The target was the transcriptional regulator LmrA/YxaF-like C-terminal domain-containing protein from Actinomycetes, possibly represented here by a single domain.

Target sequence: MITSAALLLREKGVAGTSIAEVLRHSRGPRGSVGFHFPGGRAELLTDALGWAGGLVTTILREAASQGTRPDEVFAGICDHYEHQLATSEFAAGCPVGAAAQEAYGDAALGPVISSIIDDWHTGLTAVLTRSGHDPDAATDLAMVCISALEGAISMSRVKRSTAPIRTVRDRIVPMLAAPT

Starting minibinder sequence: ESEESAKKVVSMLEYNGVTAEKLRKILESSGDKSEAAERLVEVLARIQAGNLSPEEEKRDKAKAYFALAEIAKRNGMSQFQALMKIINAAMEL

Computed backbone of the complex, before any changes:
């Protein structure tokens, strides 16, 4: 199940997400017929990453379409990860960010992960330009936001503290509220 | 486009463990007794029960999307804000 693989990815990363673990997780307490993966583990992981990454991409596209303020968007995403980390004993991070660190050189996963990040970059850039930010500044600032938050998620997991996310949020949000 | 957005909103709620029961508690605690709040809970319960035809599921996901948008509007916030508040509140339950 693609959903189960995404849930395992955000806690255990690529190396910790096996077909066996996904089947066990997706069957629930009583079990059922197993999931079929014609393309094997690589297909399962790319589908799970695409699904999870696509949720964020959709949120960003909707925010741009509705004219949602970029500071509100970024703060909301930061607050979400802060809550997720705190309530998961710092186990549950970002599945795409975890995969990026482990599998950047993987022939199958690397291009998929790169494409997801491109979609996030484009989406957040659109949120910024819709609010009046200069297009070149918006492009750079969107990548700063993505890089800083992914870094803060990783630091929060290692340090078992949400302080990295709060710092990123508090320092970047003012930059997003004022067009450049 | 709006069909995909509706699927993703529902997927976000489910990915983050928002059951219809948790949602009801969250909306009741906020004092939101609107028809939109009741509709969102009712529709999410039907989707999560898993007994819908593909066409019924598509229709109910659209209803959930628009109910959430109405809740957001009534509370002076964006749909994104309303979605994130619900998800974060559910994590604390």
């Amino acid at each position: 199940m693609i959903t189960s693989a995404a849930l395992l990815l955000r806690e255990k990363g690529v190396a910790g997400t096996s077909i066996a673990e996904v089947l066990r997780h997706s069957r629930g307490p009583r079990g059922s017929v197993g999931f079929h993966f014609p393309g094997g583990r690589a297909e399962l992981l790319t589908d799970a990453l695409g699904w999870a990454g696509g949720l964020v991409t959709t949120i960003l596209r909707e925010a741009a379409s509705q004219g949602t303020r970029p500071d509100e968007v970024f703060a909301g995403i930061c607050d979400h990860y802060e809550h997720q980390l705190a309530t998961s004993e710092f186990a549950a991070g970002c599945p795409v960010g975890a995969a990026a660190q482990e599998a950047y050189g993987d022939a199958a996963l690397g291009p998929v992960i790169s494409s997801i990040i491109d979609d996030w970059h484009t989406g957040l850039t659109a949120v910024l330009t819709r609010s009046g930010h200069d297009p070149d500044a918006a492009t750079d600032l969107a990548m700063v936001c993505i890089s800083a938050l992914e870094g803060a998620i990783s630091m929060s997991r290692v340090k078992r503290s949400t302080a990295p996310i709060r710092t990123v949020r508090d320092r970047i949000v003012p930059m997003l509220a004022a067009p450049t | 486009e709006s069909e995909e957005s509706a699927k993703k909103v529902v997927s976000m709620l489910e990915y983050n463990g928002v059951t219809a029961e948790k949602l009801r508690k969250i909306l009741e605690s906020s004092g939101d007794k609107s028809e939109a709040a009741e509709r969102l809970v009712e529709v999410l319960a039907r989707i999560q029960a898993g007994n819908l035809s593909p066409e019924e599921e598509k229709r109910d996901k659209a209803k959930a999307y628009f109910a959430l948008a109405e809740i957001a509007k009534r509370n002076g916030m964006s749909q994104f804000q309303a979605l994130m508040k619900i998800i974060n509140a559910a994590m604390e339950l």

All structures and outcomes below were computed rather than measured, with each design judged at its predicted binding interface.

## Round 1: I26V

Per the model, I26V probably left recognition of the target intact, and the starting design remained the baseline. Neither isoleucine nor the smaller valine made steady target contact from this position in binder helix 2. Elsewhere, binder Tyr15 lost contact with target Leu55, and binder Tyr65 and Ser78 lost hydrogen bonds to target Glu62 and Glu72, without evident cost.

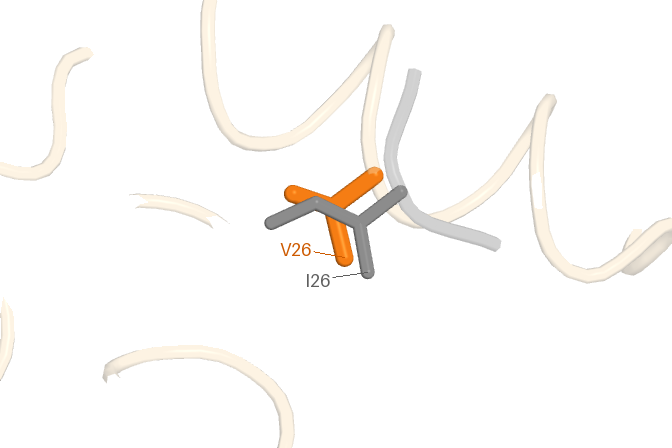
Binder substitution I26V, with the old side chain in gray and the new in orange; target residues, blue in these close-ups, are too distant to appear. Dashes in these pictures mark polar contacts in a single prediction; only those that persist from model to model count as bonds in the text.

## Round 2: Y15F and F80L

The variant combining Y15F and F80L was predicted to bind less tightly than the baseline and was discarded. Binder Tyr15, in helix 1, had rested against target Ala6, Leu7, Arg10, Trp51 and Leu55. Binder Phe80, in helix 5, had occupied a hydrophobic patch of target Ile59, Val73, Gly76 and Ile77. The variant could not be placed reliably on the target, so the loss of the tyrosine hydroxyl, the loss of the ring at position 80, or both may have mattered.

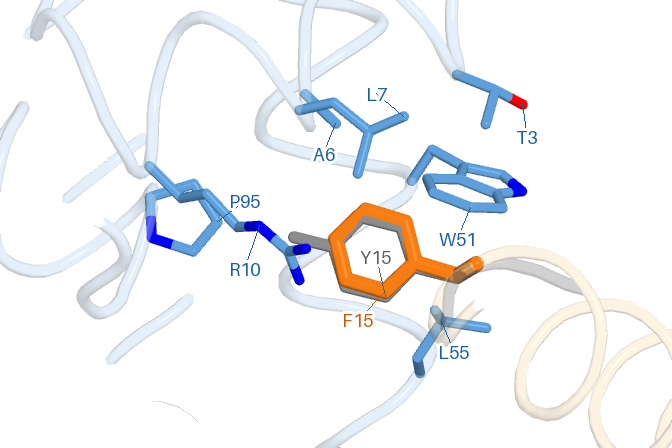
Binder Y15F, with target residues including Leu7, Arg10, Trp51 and Leu55.

## Round 3: A36P and Q81R

Following A36P and Q81R, predicted binding was enhanced, and both substitutions entered the baseline. Position 36, in binder helix 3, had no steady target contact before or after. Gln81, in helix 5, had lain against target Glu72 and hydrogen-bonded to it, whereas arginine only grazed it. Binder Met91 gained contact with target Thr87, while binder Gln79 lost its hydrogen bond to target Gln66. These contacts did not readily explain the gain, and neither substitution could be credited separately.

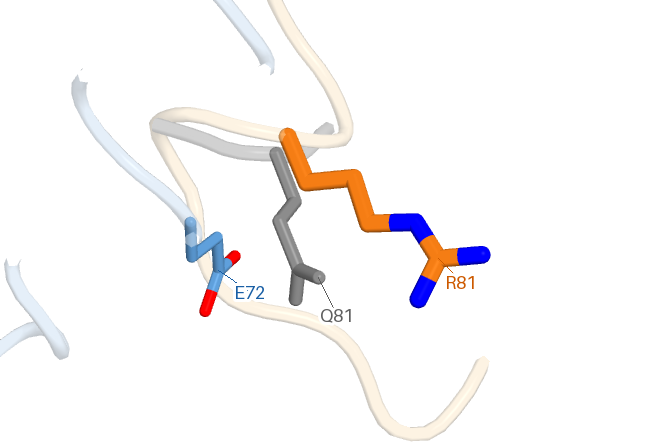
Binder Q81R beside target Glu72.

## Round 4: N16L

With N16L, the binder's engagement with the target was expected to be severely impaired, and the baseline was retained. Asn16, in binder helix 1, had only brushed target Arg10, His80 and Gln84, yet the leucine variant had no dependable binding pose. All of these neighbours are polar, so a bulkier side chain unable to hydrogen-bond was plausibly a poor match.

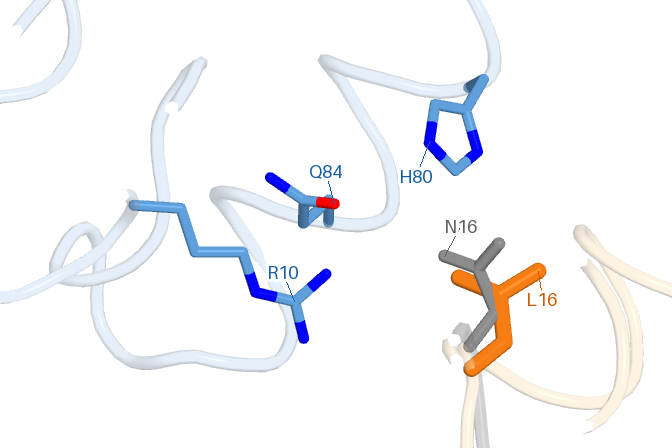
Binder N16L laid onto the earlier design's pose, with target Arg10, His80 and Gln84.

## Round 5: Y15W and F80H

The model indicated that Y15W with F80H probably impaired recognition severely, and neither was kept. The contacts of binder Tyr15 around target Trp51, and of binder Phe80 around target Val73, gave way to an uncertain pose. Tryptophan may have been too large for the first site, or histidine too polar for the second, although their effects could not be separated.

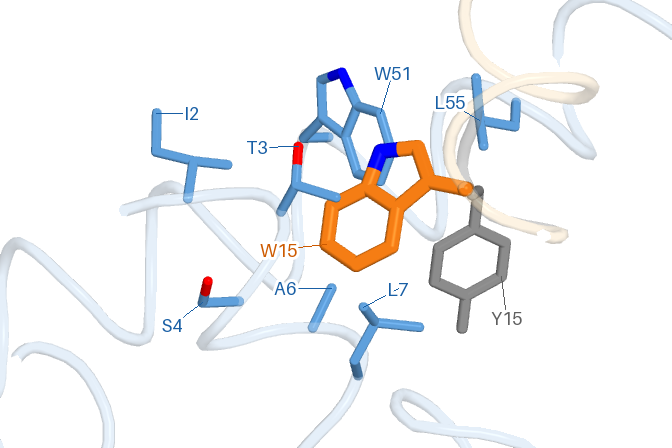
Binder Y15W laid onto the earlier design's pose, with target residues including Thr3, Leu7, Trp51 and Leu55.

## Round 6: N88T

Taken alone, N88T was predicted to give looser binding than the baseline, and it was set aside. Asn88, in binder helix 5, had both touched and hydrogen-bonded to target His83. Threonine kept the contact without the bond, and binder Met91 lost contact with target Thr87. The shape and reach of the asparagine amide may have suited this site better than a short, β-branched side chain.

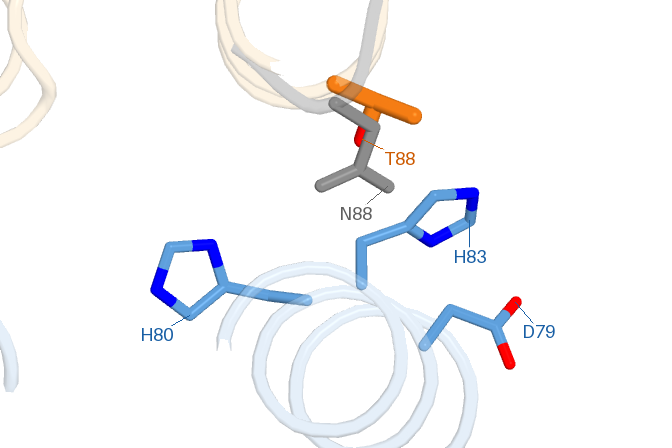
Binder N88T, with target Asp79, His80 and His83.

## Round 7: K8M

After K8M, computed binding was greatly enhanced, and this variant became the baseline. Lys8, in binder helix 1, had lain along target Leu55 and Thr58. Methionine preserved those contacts and also reached Ile59. Binder Ser11 gained contact with target Leu55, and binder Tyr65 settled against target Glu62 and hydrogen-bonded to Gln66.

Methionine is long and flexible like lysine but uncharged. It probably covered this largely hydrophobic face without the cost of drawing a charged group out of water.

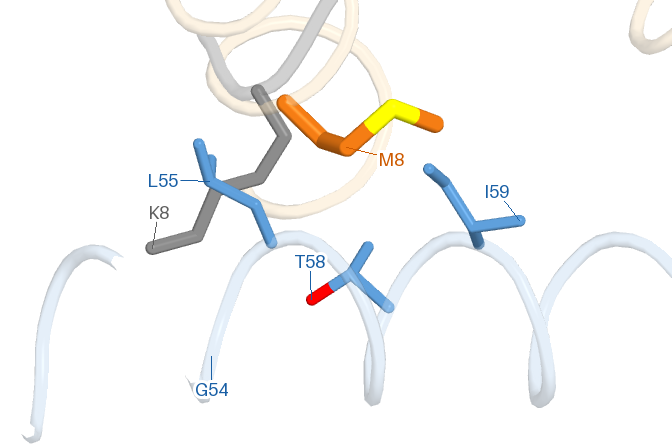
Binder K8M, with target Gly54, Leu55, Thr58 and Ile59.

## Round 8: R81N and N88P

A binder taking on R81N and N88P was expected to engage the target far more weakly, so the baseline stood. Asn81 skimmed target Glu72 as arginine had, Pro88 kept the contact with target His83, and binder Met84 newly met target Gly76. The contacts therefore offered no explanation. Proline lacks a backbone amide hydrogen and may have disturbed helix 5, though R81N could also have contributed.

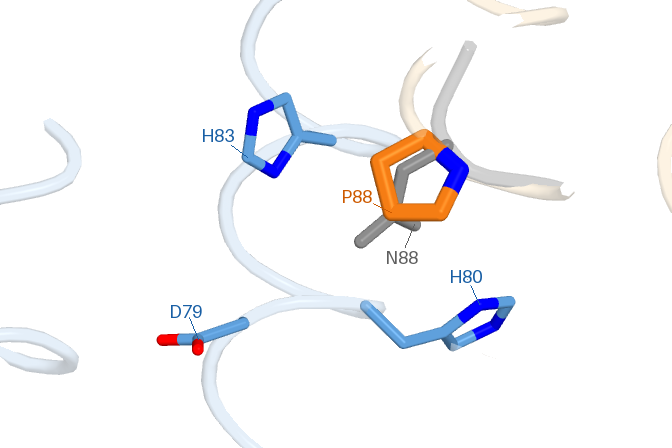
Binder N88P, with target Asp79, His80 and His83.

## Round 9: E4L and E14M

According to the model, E4L with E14M probably caused a large loss of recognition, and the pair was dropped. Both positions lay in binder helix 1. Leu4 remained as marginally in touch with target Thr58 as Glu4 had been, while Met14 lost the faint contact of Glu14 with target Thr3. Such small changes did not account for the result, although exchanging charged residues for hydrophobic ones at the interface rim may have been unfavorable.

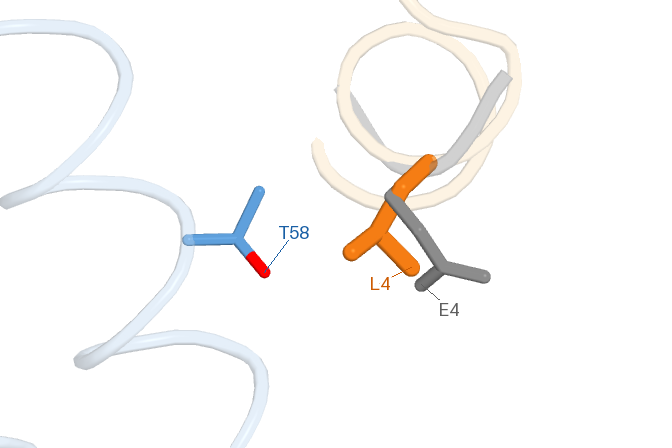
Binder E4L beside target Thr58.

## Round 10: M91L and E92R

The M91L and E92R variant was predicted to bind about as tightly as the baseline and did not replace it. Near the end of binder helix 5, Leu91 retained the methionine's contacts with target His83 and Gln84 but not Thr87. Arg92, like glutamate, lay against His83 and hydrogen-bonded to it. Histidine can donate or accept hydrogen bonds, which may explain why the charge reversal was tolerated in this pair.

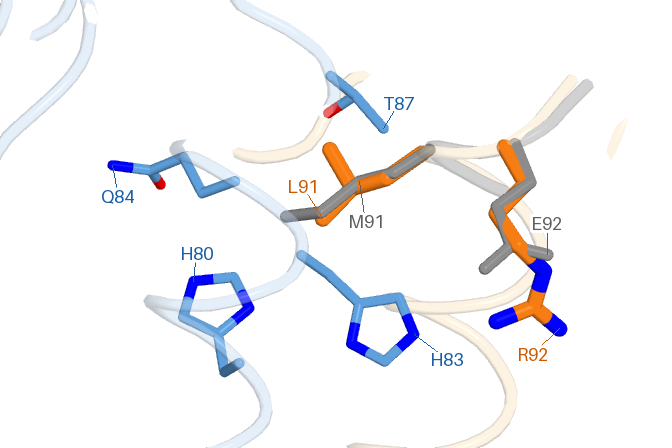
Binder M91L and E92R, with target His80, His83, Gln84 and Thr87.

## Round 11: N88Y and E92K

Following N88Y and E92K, modelled binding was sharply reduced, and the baseline was unchanged. Binder Tyr88 still met target His83, but Lys92 lost both the contact and the hydrogen bond that glutamate had made with it. Binder Gln79 also lost its hydrogen bond to target Gln66, which had been present in this baseline. Positive charge alone seemed an unlikely cause, given the tolerance of Arg92. The bulk of tyrosine, the lost bonds, or both were more plausible.

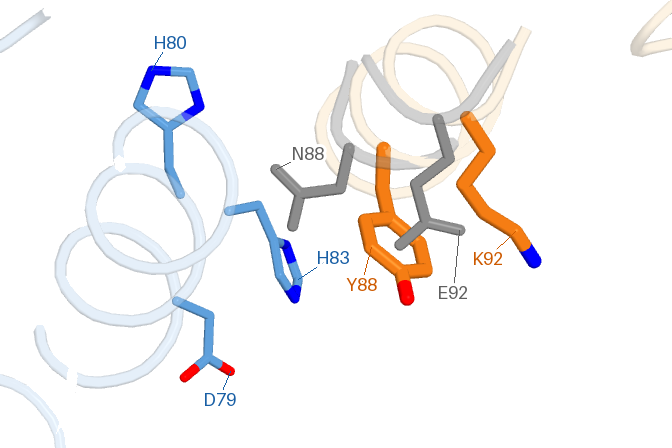
Binder N88Y and E92K, with target Asp79, His80 and His83.

## Round 12: M12A and K61E

On taking on M12A and K61E, the binder was expected to engage the target better, and both were carried into the baseline. In helix 1, Met12 had contacted target Leu55 and Ile59, whereas alanine reached only Leu55. Position 61, in binder helix 4, had no steady target contact in either form.

Binder Ser5 and Met8 gained contact with target Glu62, and binder Glu14 formed a hydrogen bond to target Thr3, while binder Met8 and Ser11 left target Leu55. The smaller alanine may have allowed helix 1 to reseat, but an indirect effect of K61E could not be excluded.

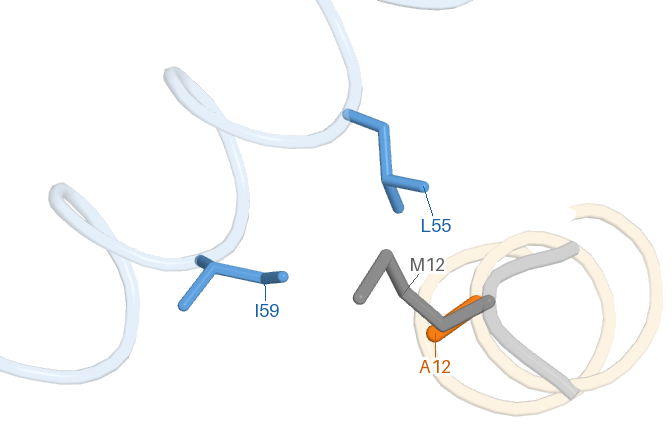
Binder M12A, with target Leu55 and Ile59.

## Round 13: I47M and S78P

In the model, I47M with S78P probably weakened recognition greatly, and neither was adopted. Position 47, in binder helix 3, remained without steady target contact. Ser78, in the loop before helix 5, had hydrogen-bonded to target Glu72, whereas proline merely rested against Thr68 and Glu72.

Binder Met8 shifted from target Glu62 to Leu55, Ala12 left Leu55, and Glu14 lay less closely against Thr3, while binder Met84 and Met91 gained target His80 and Thr87, respectively. Because the serine bond had disappeared harmlessly in round 1, a stiffened loop or a structural effect of I47M seemed likelier explanations.

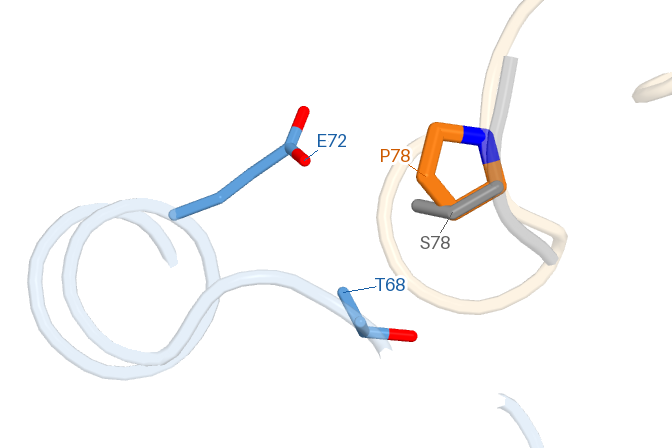
Binder S78P, with target Thr68 and Glu72.

## Round 14: E1F and E92V

The variant carrying E1F and E92V was predicted to bind less tightly than the baseline and was not retained. Neither residue at the binder's N-terminus made steady target contact. Glu92 had only grazed target His83 in this baseline, and valine grazed Thr87 instead. Binder Glu4 gained a hydrogen bond to target Thr58, but binder Met8, Ala12 and Glu14 lost packing with target Glu62, Leu55 and Thr3, respectively. Helix 1 may have been seated less well, although how either substitution caused this was unclear.

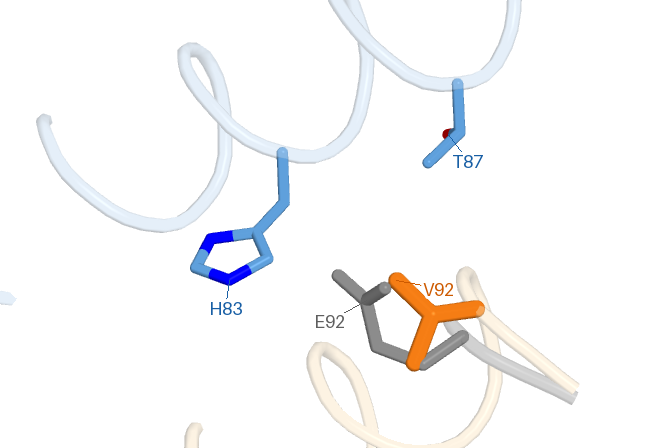
Binder E92V, with target His83 and Thr87.

## Round 15: E14D and F80D

After E14D and F80D, predicted binding fell steeply, and the baseline was kept. Binder Glu14 had touched and hydrogen-bonded to target Thr3, and binder Phe80 had nestled among target Ile59, Glu72, Val73, Gly76 and Ile77. No trustworthy pose emerged for the variant. Aspartate at position 80 would put a negative charge in a hydrophobic patch beside Glu72, a plausible cause, though the shorter side chain at position 14 may also have mattered.

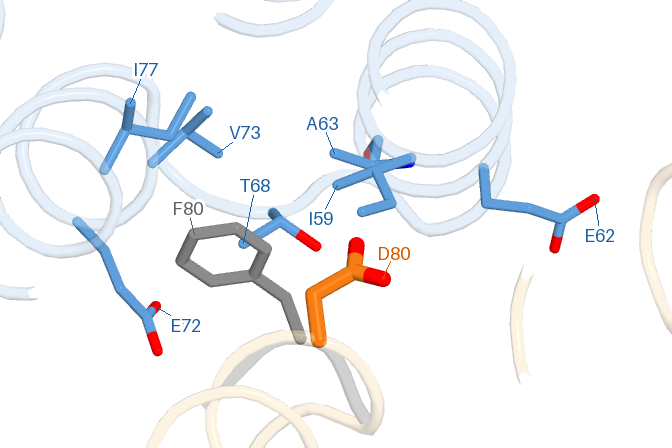
Binder F80D laid onto the earlier design's pose, with target residues including Ile59, Glu72, Val73 and Ile77.

## Round 16: E1R and R81F

With E1R and R81F, engagement of the target was expected to be preserved, and the baseline remained in place. Binder position 1 still made no steady contact, and Phe81 approached target Glu72 as lightly as arginine had. Binder Glu14 lost its packing against target Thr3. The result suggested that a positive charge at position 81 was not essential.

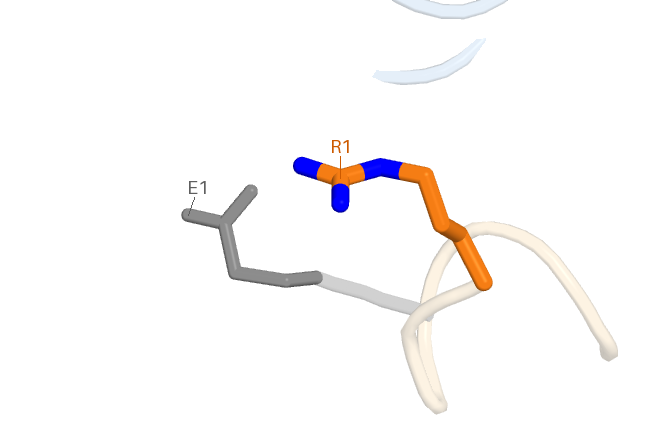
Binder E1R, with the old binder laid onto the new pose and no target residue near enough to draw.

## The resulting design

The best design was that of round 12, carrying K8M, M12A, A36P, K61E and Q81R. It was predicted to bind far better than the starting design, with a confidently modelled interface.

Final sequence: ESEESAKMVVSALEYNGVTAEKLRKILESSGDKSEPAERLVEVLARIQAGNLSPEEEKRDEAKAYFALAEIAKRNGMSQFRALMKIINAAMEL

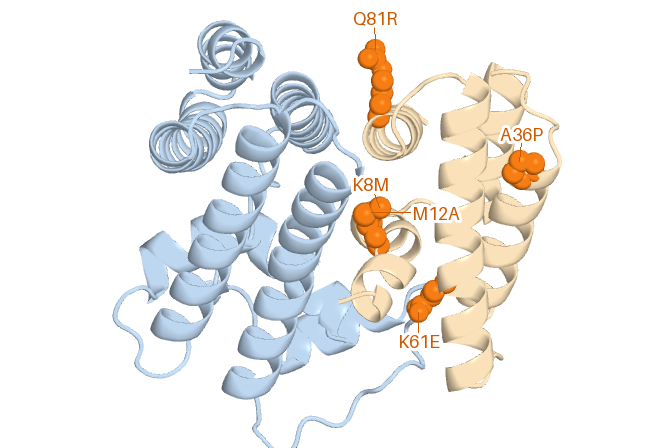
The whole final complex, with the target in pale blue, the binder in pale orange and side chains differing from the start as orange spheres.

The predictions favored hydrophobic coverage of the target's helical face. Methionine at binder position 8, against target Thr58, Ile59 and Glu62, gave the only gain traceable to a single substitution. A small alanine at position 12 beside target Leu55 accompanied a further gain. Binder Tyr15, by target Leu7, Trp51 and Leu55, and Phe80, by target Ile59, Val73 and Ile77, appeared worth preserving, although they were only ever changed in paired substitutions.

Around these anchors, the predictions favored polar side chains: asparagine at binder positions 16 and 88, Glu14 toward target Thr3, Ser5 and Tyr65 toward Glu62, Ser78 toward Glu72, and Gln79 toward Gln66. Position 91 accepted methionine or leucine against target His83 and Gln84. The predictions disfavored leucine at position 16 and threonine at 88 and, less certainly, polar or charged residues at 80, proline at 78 or 88, bulk at 88, and hydrophobic replacement of the rim glutamates.